# Substitutions in a minibinder against a pentapeptide repeat protein

The target is a pentapeptide repeat protein from Companilactobacillus ginsenosidimutans.

Target sequence: MSGSDFNNSYMKNTSFKDCKMPYVNFTESRFENISFLNCDLTGGFFQALQVKKDISFVGSILTESNFSETKLKGFDFKDSEFETMVISPELARGLVVNQYQAAILIGMFGIKVE

Starting binder sequence: PRIIYRNKIYSTMKEANEDVLREFRERRRAGEEIDEENVRLRVRKKDGSVQTFIVRLRPDPDDPDDGLISEIIQEPQ

Backbone model:
């Protein structure tokens, strides 16, 4: 499935609002103060991002998104939704999630939450 | 604010975004006083369908020479 192509982009002071961008490709992009408000980012490719300043996904759907090789310090997924997500656990230091999202992420490694 | 329509259908969103930002900066450097501007962009996907986006642009007060603040909104098909 093809999506919007932002591969290797430099994005600064940009907000995406109400965008339907399933399978959007942000692989290897540089973000400086970027937000996604109420976006459909299902299956989005966010691998190997270089992020400065704020990053936000408020109201956005991140199911099946891929954040592998992206340092997640400063990321906050609390007000986003996902049923699955790929991350690099060694790069997850500082990631903020809610308790239900924590269970989802831990479950991808075979750890049961009861 | 008025909406500017581009005739071009872009092959990628990266291309479209870079083109819009370049033109906006060039107009500012040429002395045009721009407060806020909306640009309607069309981008062709690999499946042949066309997505339409509105990019709302305004100068970044913290970088008066080249700084931009942008908001990208997808129009419903």
């Amino acid at each position: 499935m093809s999506g919007s192509d932002f591969n290797n982009s430099y994005m600064k002071n940009t907000s995406f609002k109400d965008c339907k961008m399933p399978y959007v490709n942000f692989t290897e992009s540089r973000f400086e103060n970027i937000s996604f408000l109420n976006c459909d980012l299902t299956g989005g490719f966010f691998q190997a991002l270089q992020v400065k300043k704020d990053i936000s996904f408020v109201g956005s759907i991140l199911t099946e998104s891929n954040f592998s090789e992206t340092k997640l310090k400063g990321f906050d997924f609390k007000d986003s939704e996902f049923e699955t997500m790929v991350i690099s656990p060694e790069l997850a230091r500082g990631l903020v999630v809610n308790q239900y999202q924590a269970a989802i992420l831990i479950g991808m490694f075979g750890i049961k939450v009861e | 604010p008025r909406i500017i329509y581009r005739n071009k259908i872009y092959s990628t969103m990266k291309e479209a975004n870079e083109d819009v930002l370049r033109e906006f900066r060039e107009r500012r450097r040429a002395g045009e006083e721009i407060d806020e501007e909306n640009v309607r962009l069309r981008v062709r996907k690999k499946d042949g369908s066309v997505q339409t986006f509105i990019v709302r642009l305004r100068p970044d007060p913290d970088d008066p020479d080249d700084g931009l603040i942008s908001e990208i909104i997808q129009e419903p098909q």

All structures and effects described here come from comparing computed predictions, not from measurement.

## D19E, S70T, I73F and Q74A

Following D19E, S70T, I73F and Q74A, predicted binding is reduced relative to the reference, the best design so far and here the starting binder. Thr70 keeps the backbone pairing with the target's Asn13 and Ser15 but loses the hydrogen bond to Thr14, while Ala74 gives up the bond to the target's Lys20 backbone. These losses may outweigh Phe73 settling against the target's Lys17 and the binder's Glu71 forming a salt bridge with it. Binder position 19 makes no lasting contact either way.

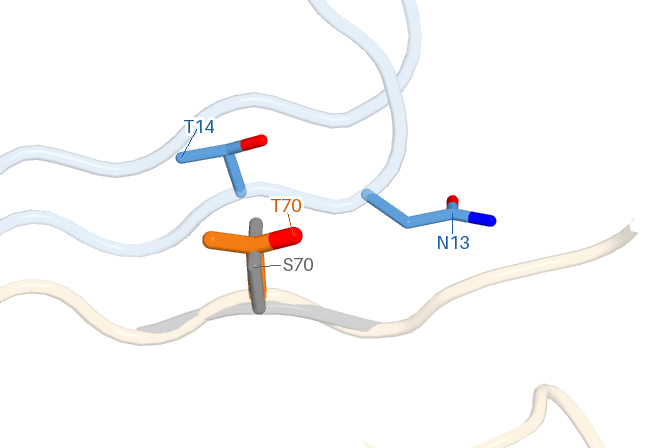
S70T beside the target's Asn13 and Thr14, with the old side chain gray, the new one orange and target residues blue. Each close-up shows one of several predicted models, with close polar atoms joined by dashes; the discussion ignores those that don't recur across predictions.

## Q74A

Q74A alone probably leaves the binder holding the target less tightly. Gln74, on the binder's fourth strand, lies against the target's Cys19 and Lys20 and hydrogen-bonds to the Lys20 backbone. Alanine has neither its reach nor its amide, which may explain why the variant cannot be placed reliably.

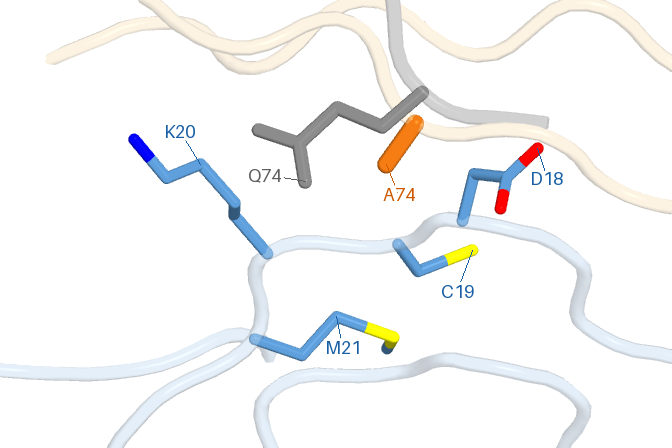
Q74A with target residues Asp18 to Met21.

## T12S, M13I, E71R and I72N

The variant carrying T12S, M13I, E71R and I72N is predicted to bind far less tightly than the reference, and its position is uncertain. The original residues touch the target's Asp5, Phe6, Lys17, and Thr14 with Phe16, respectively. Asn72 brings a polar amide to a largely hydrophobic patch and Arg71 brings like charge toward Lys17; either could contribute.

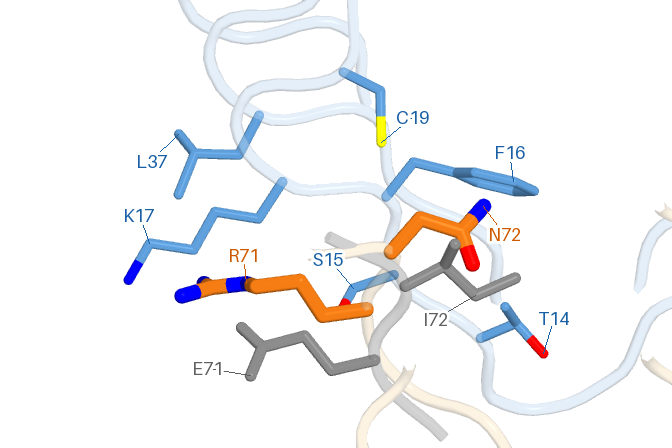
I72N and E71R overlaid on the earlier pose, with the target's Thr14 to Lys17, Cys19 and Leu37.

## N17I, D60S, E71D and I72R

Given N17I, D60S, E71D and I72R, the variant is expected to fall far short of the reference, with no dependable binding geometry. The binder's Asn17 only grazes the target, whereas Asp60 hydrogen-bonds to the target's Asn13 and Glu71 meets its Lys17. A charged Arg72 against the target's Phe16 is a plausible liability, though it is not isolated.

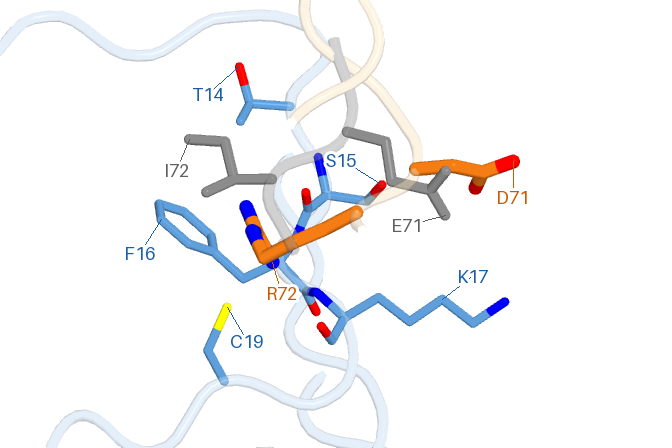
I72R and E71D overlaid on the earlier pose, with the target's Thr14 to Lys17 and Cys19.

## T12N and Q74A

Following T12N and Q74A, predicted binding is greatly reduced and the arrangement of the complex is unresolved. The drop exceeds that of Q74A alone, suggesting that asparagine adds a penalty in the binder loop where Thr12 rests against the target's Asp5.

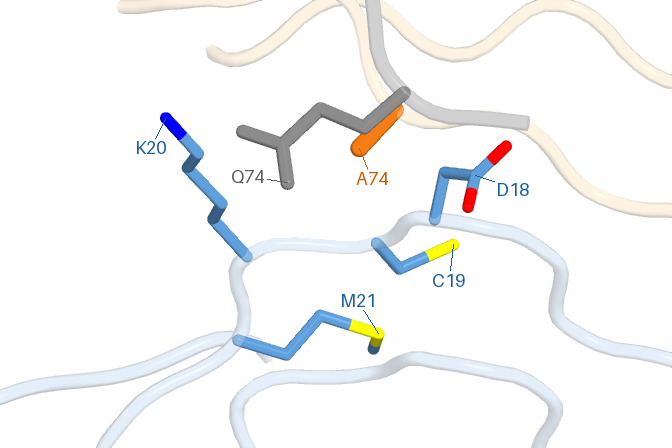
Q74A near the target's Asp18, Cys19, Lys20 and Met21.

## N17D and L68Y

N17D and L68Y probably leave the binder gripping the target more tightly, and the variant becomes the reference. Leu68 only brushes the target's Lys12 and Asn13, whereas Tyr68 lies against Lys12 and makes a backbone hydrogen bond to Asn13. An aromatic ring suits the long aliphatic stem of lysine, making this the likelier source of the gain, since Asp17, like Asn17, only grazes the target's Met11. The binder's Ser70 now touches the target's Thr14 without hydrogen-bonding to it.

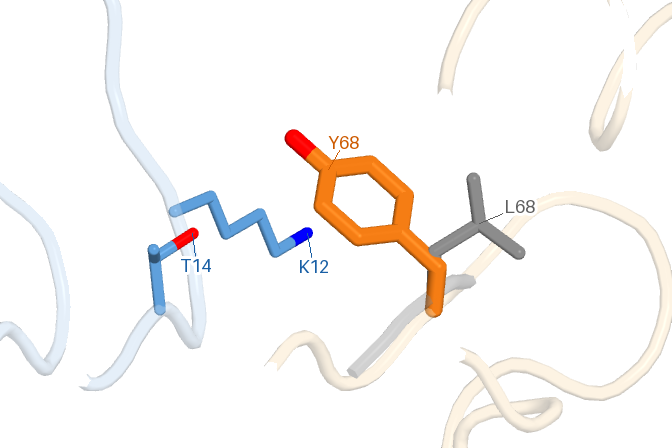
L68Y with the target's Lys12 and Thr14.

## I72M

The complex with the I72M variant is predicted to be far weaker than that of the reference. Methionine preserves the backbone pairing with the target's Ser15 and Lys17 and the contact with Phe16, but exchanges Thr14 for Phe6. Binder residues 12 to 14 even gain contacts, so the contacts do not readily explain so large a loss.

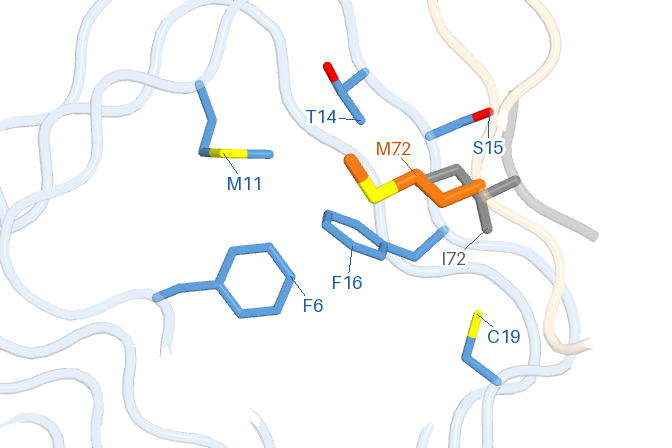
I72M with the target's Phe6, Met11, Thr14 to Phe16 and Cys19.

## Y68E and I73T

Given Y68E and I73T, the variant is expected to fall short of the reference. Glu68 only skims the target's Lys12 despite their opposite charges, and Thr73 loosens the contact with its Lys17. The binder's Ser70 also loses its hold on the target's Asn13 and Thr14. Gains at binder positions 12, 14 and 69 apparently do not compensate.

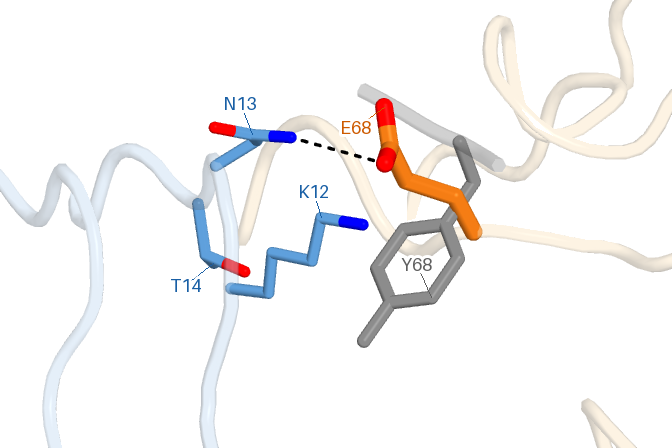
Y68E with the target's Lys12, Asn13 and Thr14.

## T12S, S70R, I72S and Q74N

Following T12S, S70R, I72S and Q74N, predicted binding is sharply reduced, with no reliable placement. Thr12 has no persistent contact in the reference, but the other positions line the binder strand that pairs with the target. Arginine may crowd the target's Thr14, serine offers little to cover Phe16, and asparagine may be too short to reach Lys20.

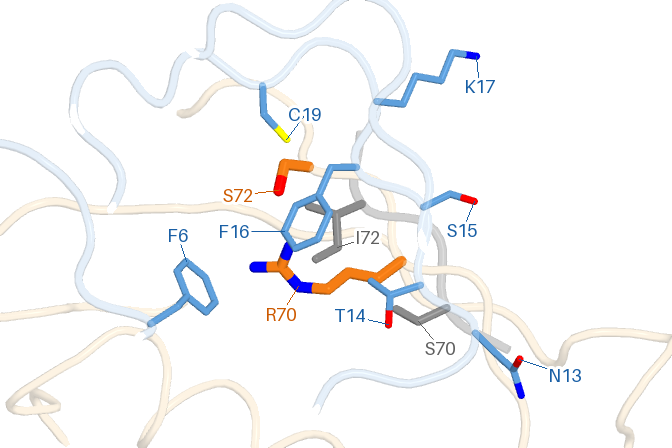
I72S and S70R with the target's Phe6, Asn13 to Lys17 and Cys19.

## S70T

S70T alone probably leaves the binder far less tightly bound, in an uncertain orientation. Ser70 sits against the target's Thr14, between backbone hydrogen bonds to Asn13 and Ser15, where an extra methyl group may fit poorly. Thr70 does keep this pairing in the earlier, also weaker, variant containing it, so the severity appears to depend on context.

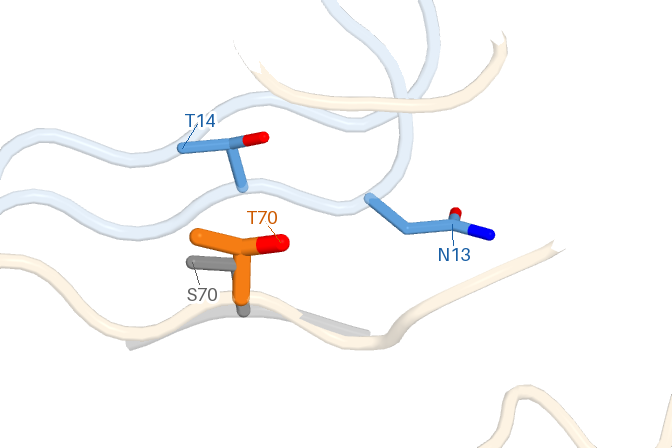
S70T with the target's Asn13 and Thr14.

## Y68R

The Y68R variant is predicted to form a far weaker complex than the reference and cannot be positioned with confidence. It replaces the ring lying against the target's Lys12 with a positive charge that could repel it. Since glutamate also makes little contact here, aromatic surface seems more useful than either charge.

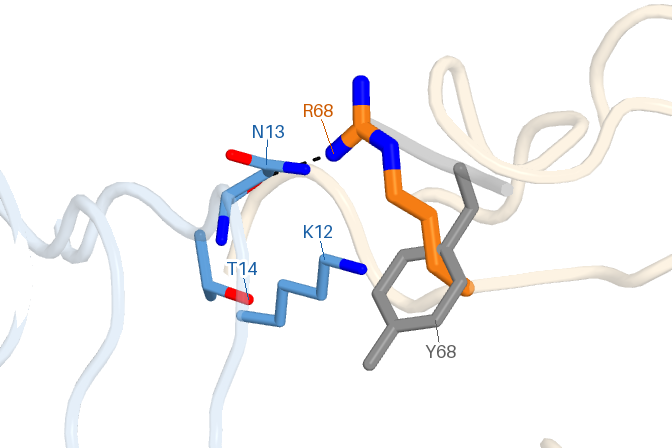
Y68R with the target's Lys12, Asn13 and Thr14.

## K14M and S70Y

Given K14M and S70Y, the variant is expected to bind far more weakly than the reference, and its geometry is undetermined. Lys14, in the binder's first helix, contacts the target's Phe6, which methionine might also do. A bulky Tyr70 beside the target's Thr14 is the likelier obstacle, considering the result with threonine.

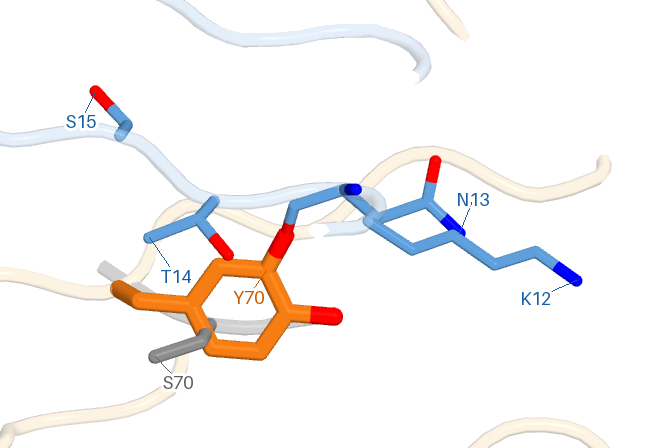
S70Y with target residues Lys12 to Ser15.

## M13S and F53I

Following M13S and F53I, predicted binding is much reduced and no trustworthy arrangement emerges. In the reference, Met13 grazes the target's Ser4, and Phe53, on the binder's third strand, rests against its Cys19. Both substitutions remove hydrophobic bulk, which may deprive the interface or the binder's own fold of support.

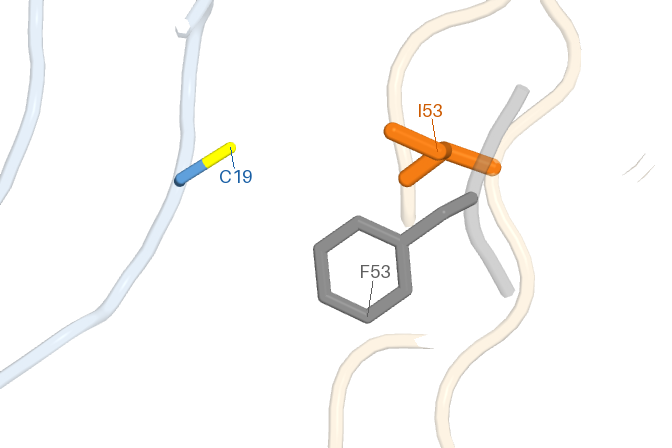
F53I overlaid on the earlier pose, with the target's Cys19.

## D62N, S70D, E75F and P76D

D62N, S70D, E75F and P76D probably leave the binder far less tightly attached, with its placement in doubt. Binder positions 62, 75 and 76 lie in loops without sustained target contact. Suspicion therefore falls on Asp70, which puts a carboxylate beside the strand pairing at the target's Asn13 and Ser15, although indirect loop effects remain possible.

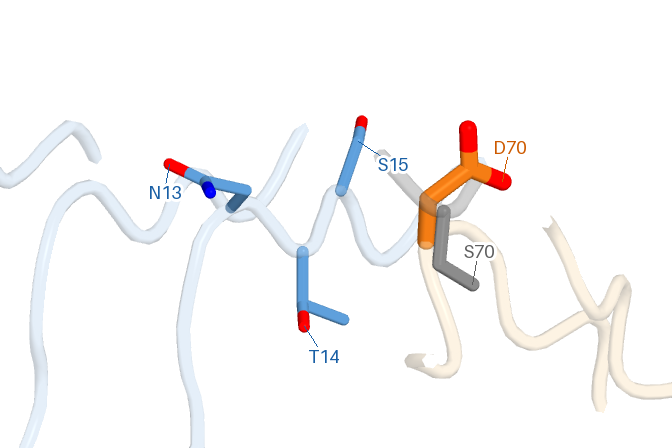
S70D with the target's Asn13, Thr14 and Ser15.

## T12S, K14V, S70Y and E71Q

The variant with T12S, K14V, S70Y and E71Q is predicted to bind far less tightly than the reference, again without a dependable geometry. Thr12 and Glu71 have little target contact to lose. Val14 shortens the binder side chain that meets the target's Phe6, and Tyr70 may again obstruct the paired strands.

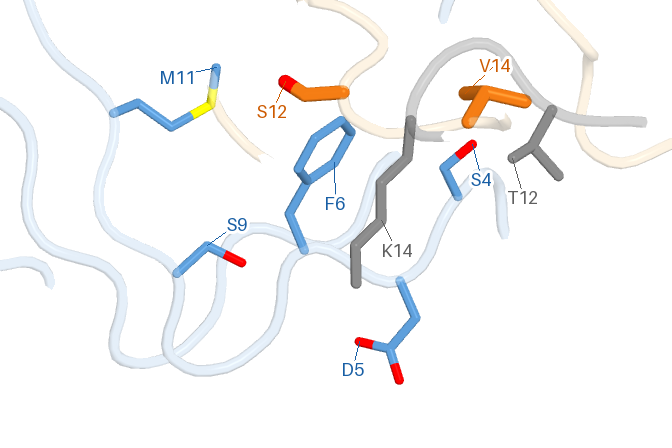
K14V and T12S overlaid on the earlier pose, with the target's Ser4 to Phe6, Ser9 and Met11.

## T12D, M13A, V50I and Q74A

Given T12D, M13A, V50I and Q74A, the variant is expected to fall well below the reference, and its orientation is unclear. Thr12, Met13 and Val50 touch the target lightly or not at all, though Asp12 could repel the target's Asp5. Ala74 removes the side chain reaching the target's Cys19 and Lys20, a change already unfavorable alone.

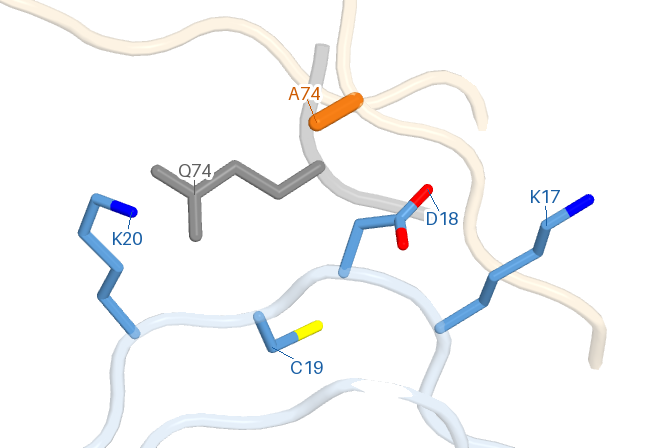
Q74A overlaid on the earlier pose, with target residues Lys17 to Lys20.

## K45L

Following K45L, predicted binding is enhanced, and this variant becomes the reference. Lys45, on the binder's second strand, has no stable target contact, whereas leucine rests against the target's Ser2. The binder's Lys14 also gains contact with the target's Ser9. A compact, uncharged side chain may let the target's N-terminal loop settle closer.

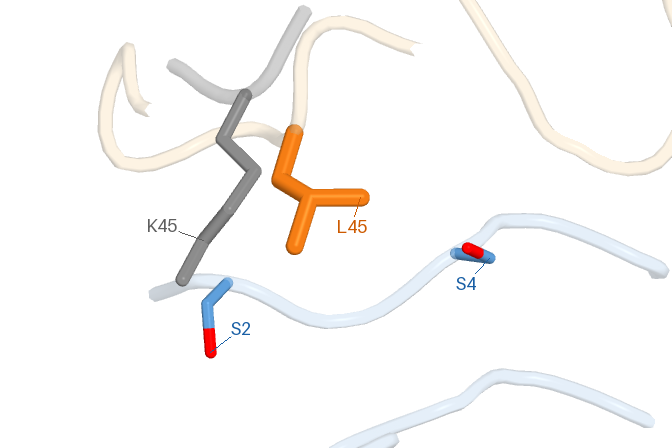
K45L with the target's Ser2 and Ser4, the old binder overlaid on the new pose.

## F53W, I69Q, I72M and I73T

F53W, I69Q, I72M and I73T probably leave the binder holding the target more tightly, and all are carried forward. Phe53 only grazes the target's Cys19 in the reference, but the larger Trp53 spans Phe16, Cys19 and Met21. Met72 adds the target's Phe6 while retaining Thr14, Phe16 and the backbone pairing. Gln69 and Thr73 leave their contacts unchanged, and binder residues 12 to 14 engage the target's Asp5 as Lys14 loses a bond to its Asn7. Because I72M alone is strongly unfavorable in an earlier background, methionine may depend on the tryptophan or another change, but no variant separates them.

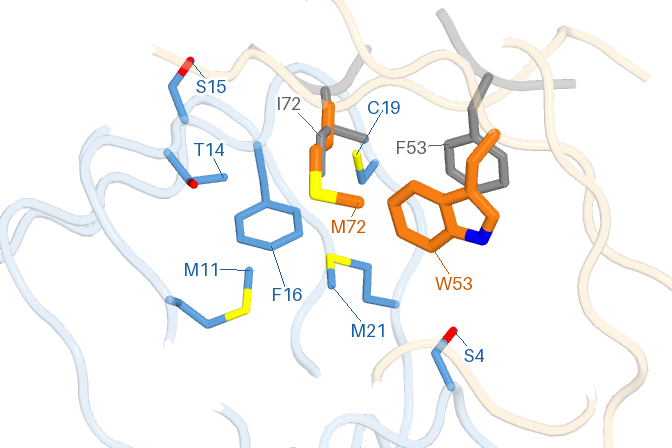
I72M and F53W with the target's Ser4, Met11, Thr14 to Phe16, Cys19 and Met21.

## T73D

The complex with the T73D variant is predicted to be far weaker than that of the reference. Thr73 lies against the target's Lys17, but aspartate only brushes it and forms no salt bridge. The binder's Asp17 also loses contact with the target's Met11. Aspartate is poorly suited to β-strands and may unsettle this one.

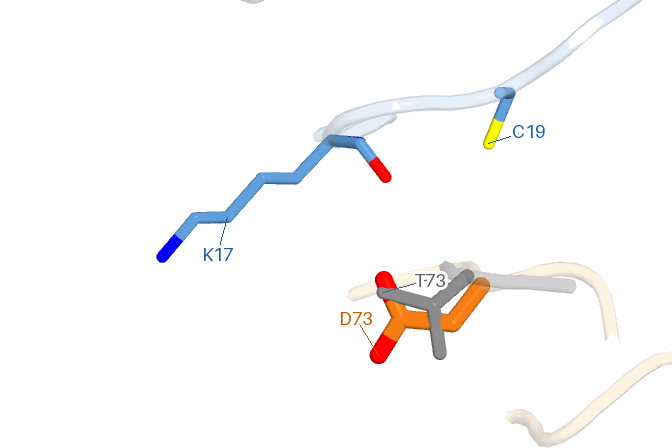
T73D with the target's Lys17 and Cys19.

## The final design and what the target favors

The best design carries N17D, K45L, F53W, L68Y, I69Q, I72M and I73T. It is predicted to bind far better than the starting binder, with a confidently modelled interface.

Final binder sequence: PRIIYRNKIYSTMKEADEDVLREFRERRRAGEEIDEENVRLRVRLKDGSVQTWIVRLRPDPDDPDDGYQSEMTQEPQ

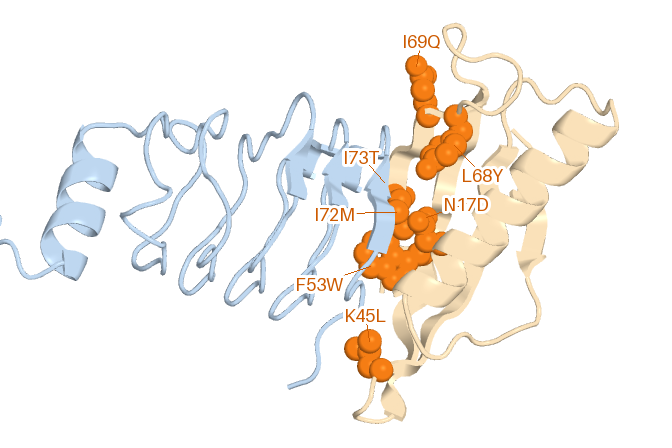
The final complex, with the target pale blue, the binder pale orange and side chains that differ from the start as orange spheres.

The predictions favor a binder strand paired through positions 70 and 72 with the backbone of the target's Asn13, Ser15 and Lys17. Along it they favor a small serine at 70, tyrosine at 68 against the target's Lys12, an uncharged residue at 73 against Lys17, and glutamine at 74 reaching Cys19 and Lys20. Position 72 appears to need a hydrophobic side chain over the target's Phe16: isoleucine, or methionine in the combination that includes Trp53, whose ring extends coverage to Met21.

Toward the target's N-terminus, the modelled interface has binder Leu45 and Asp47 against Ser2, Gln51 bonded to Ser4, and residues 12 to 14 against Asp5, Phe6 and Asn8.

The predictions disfavor enlarging Ser70, shortening Gln74, and introducing charge at 68 or aspartate at 73. Polar residues at 72 and a smaller residue at 53 also look unfavorable, though they appear only alongside other substitutions. Near the target's lysines, close side-chain packing seems a better guide than opposite charge alone.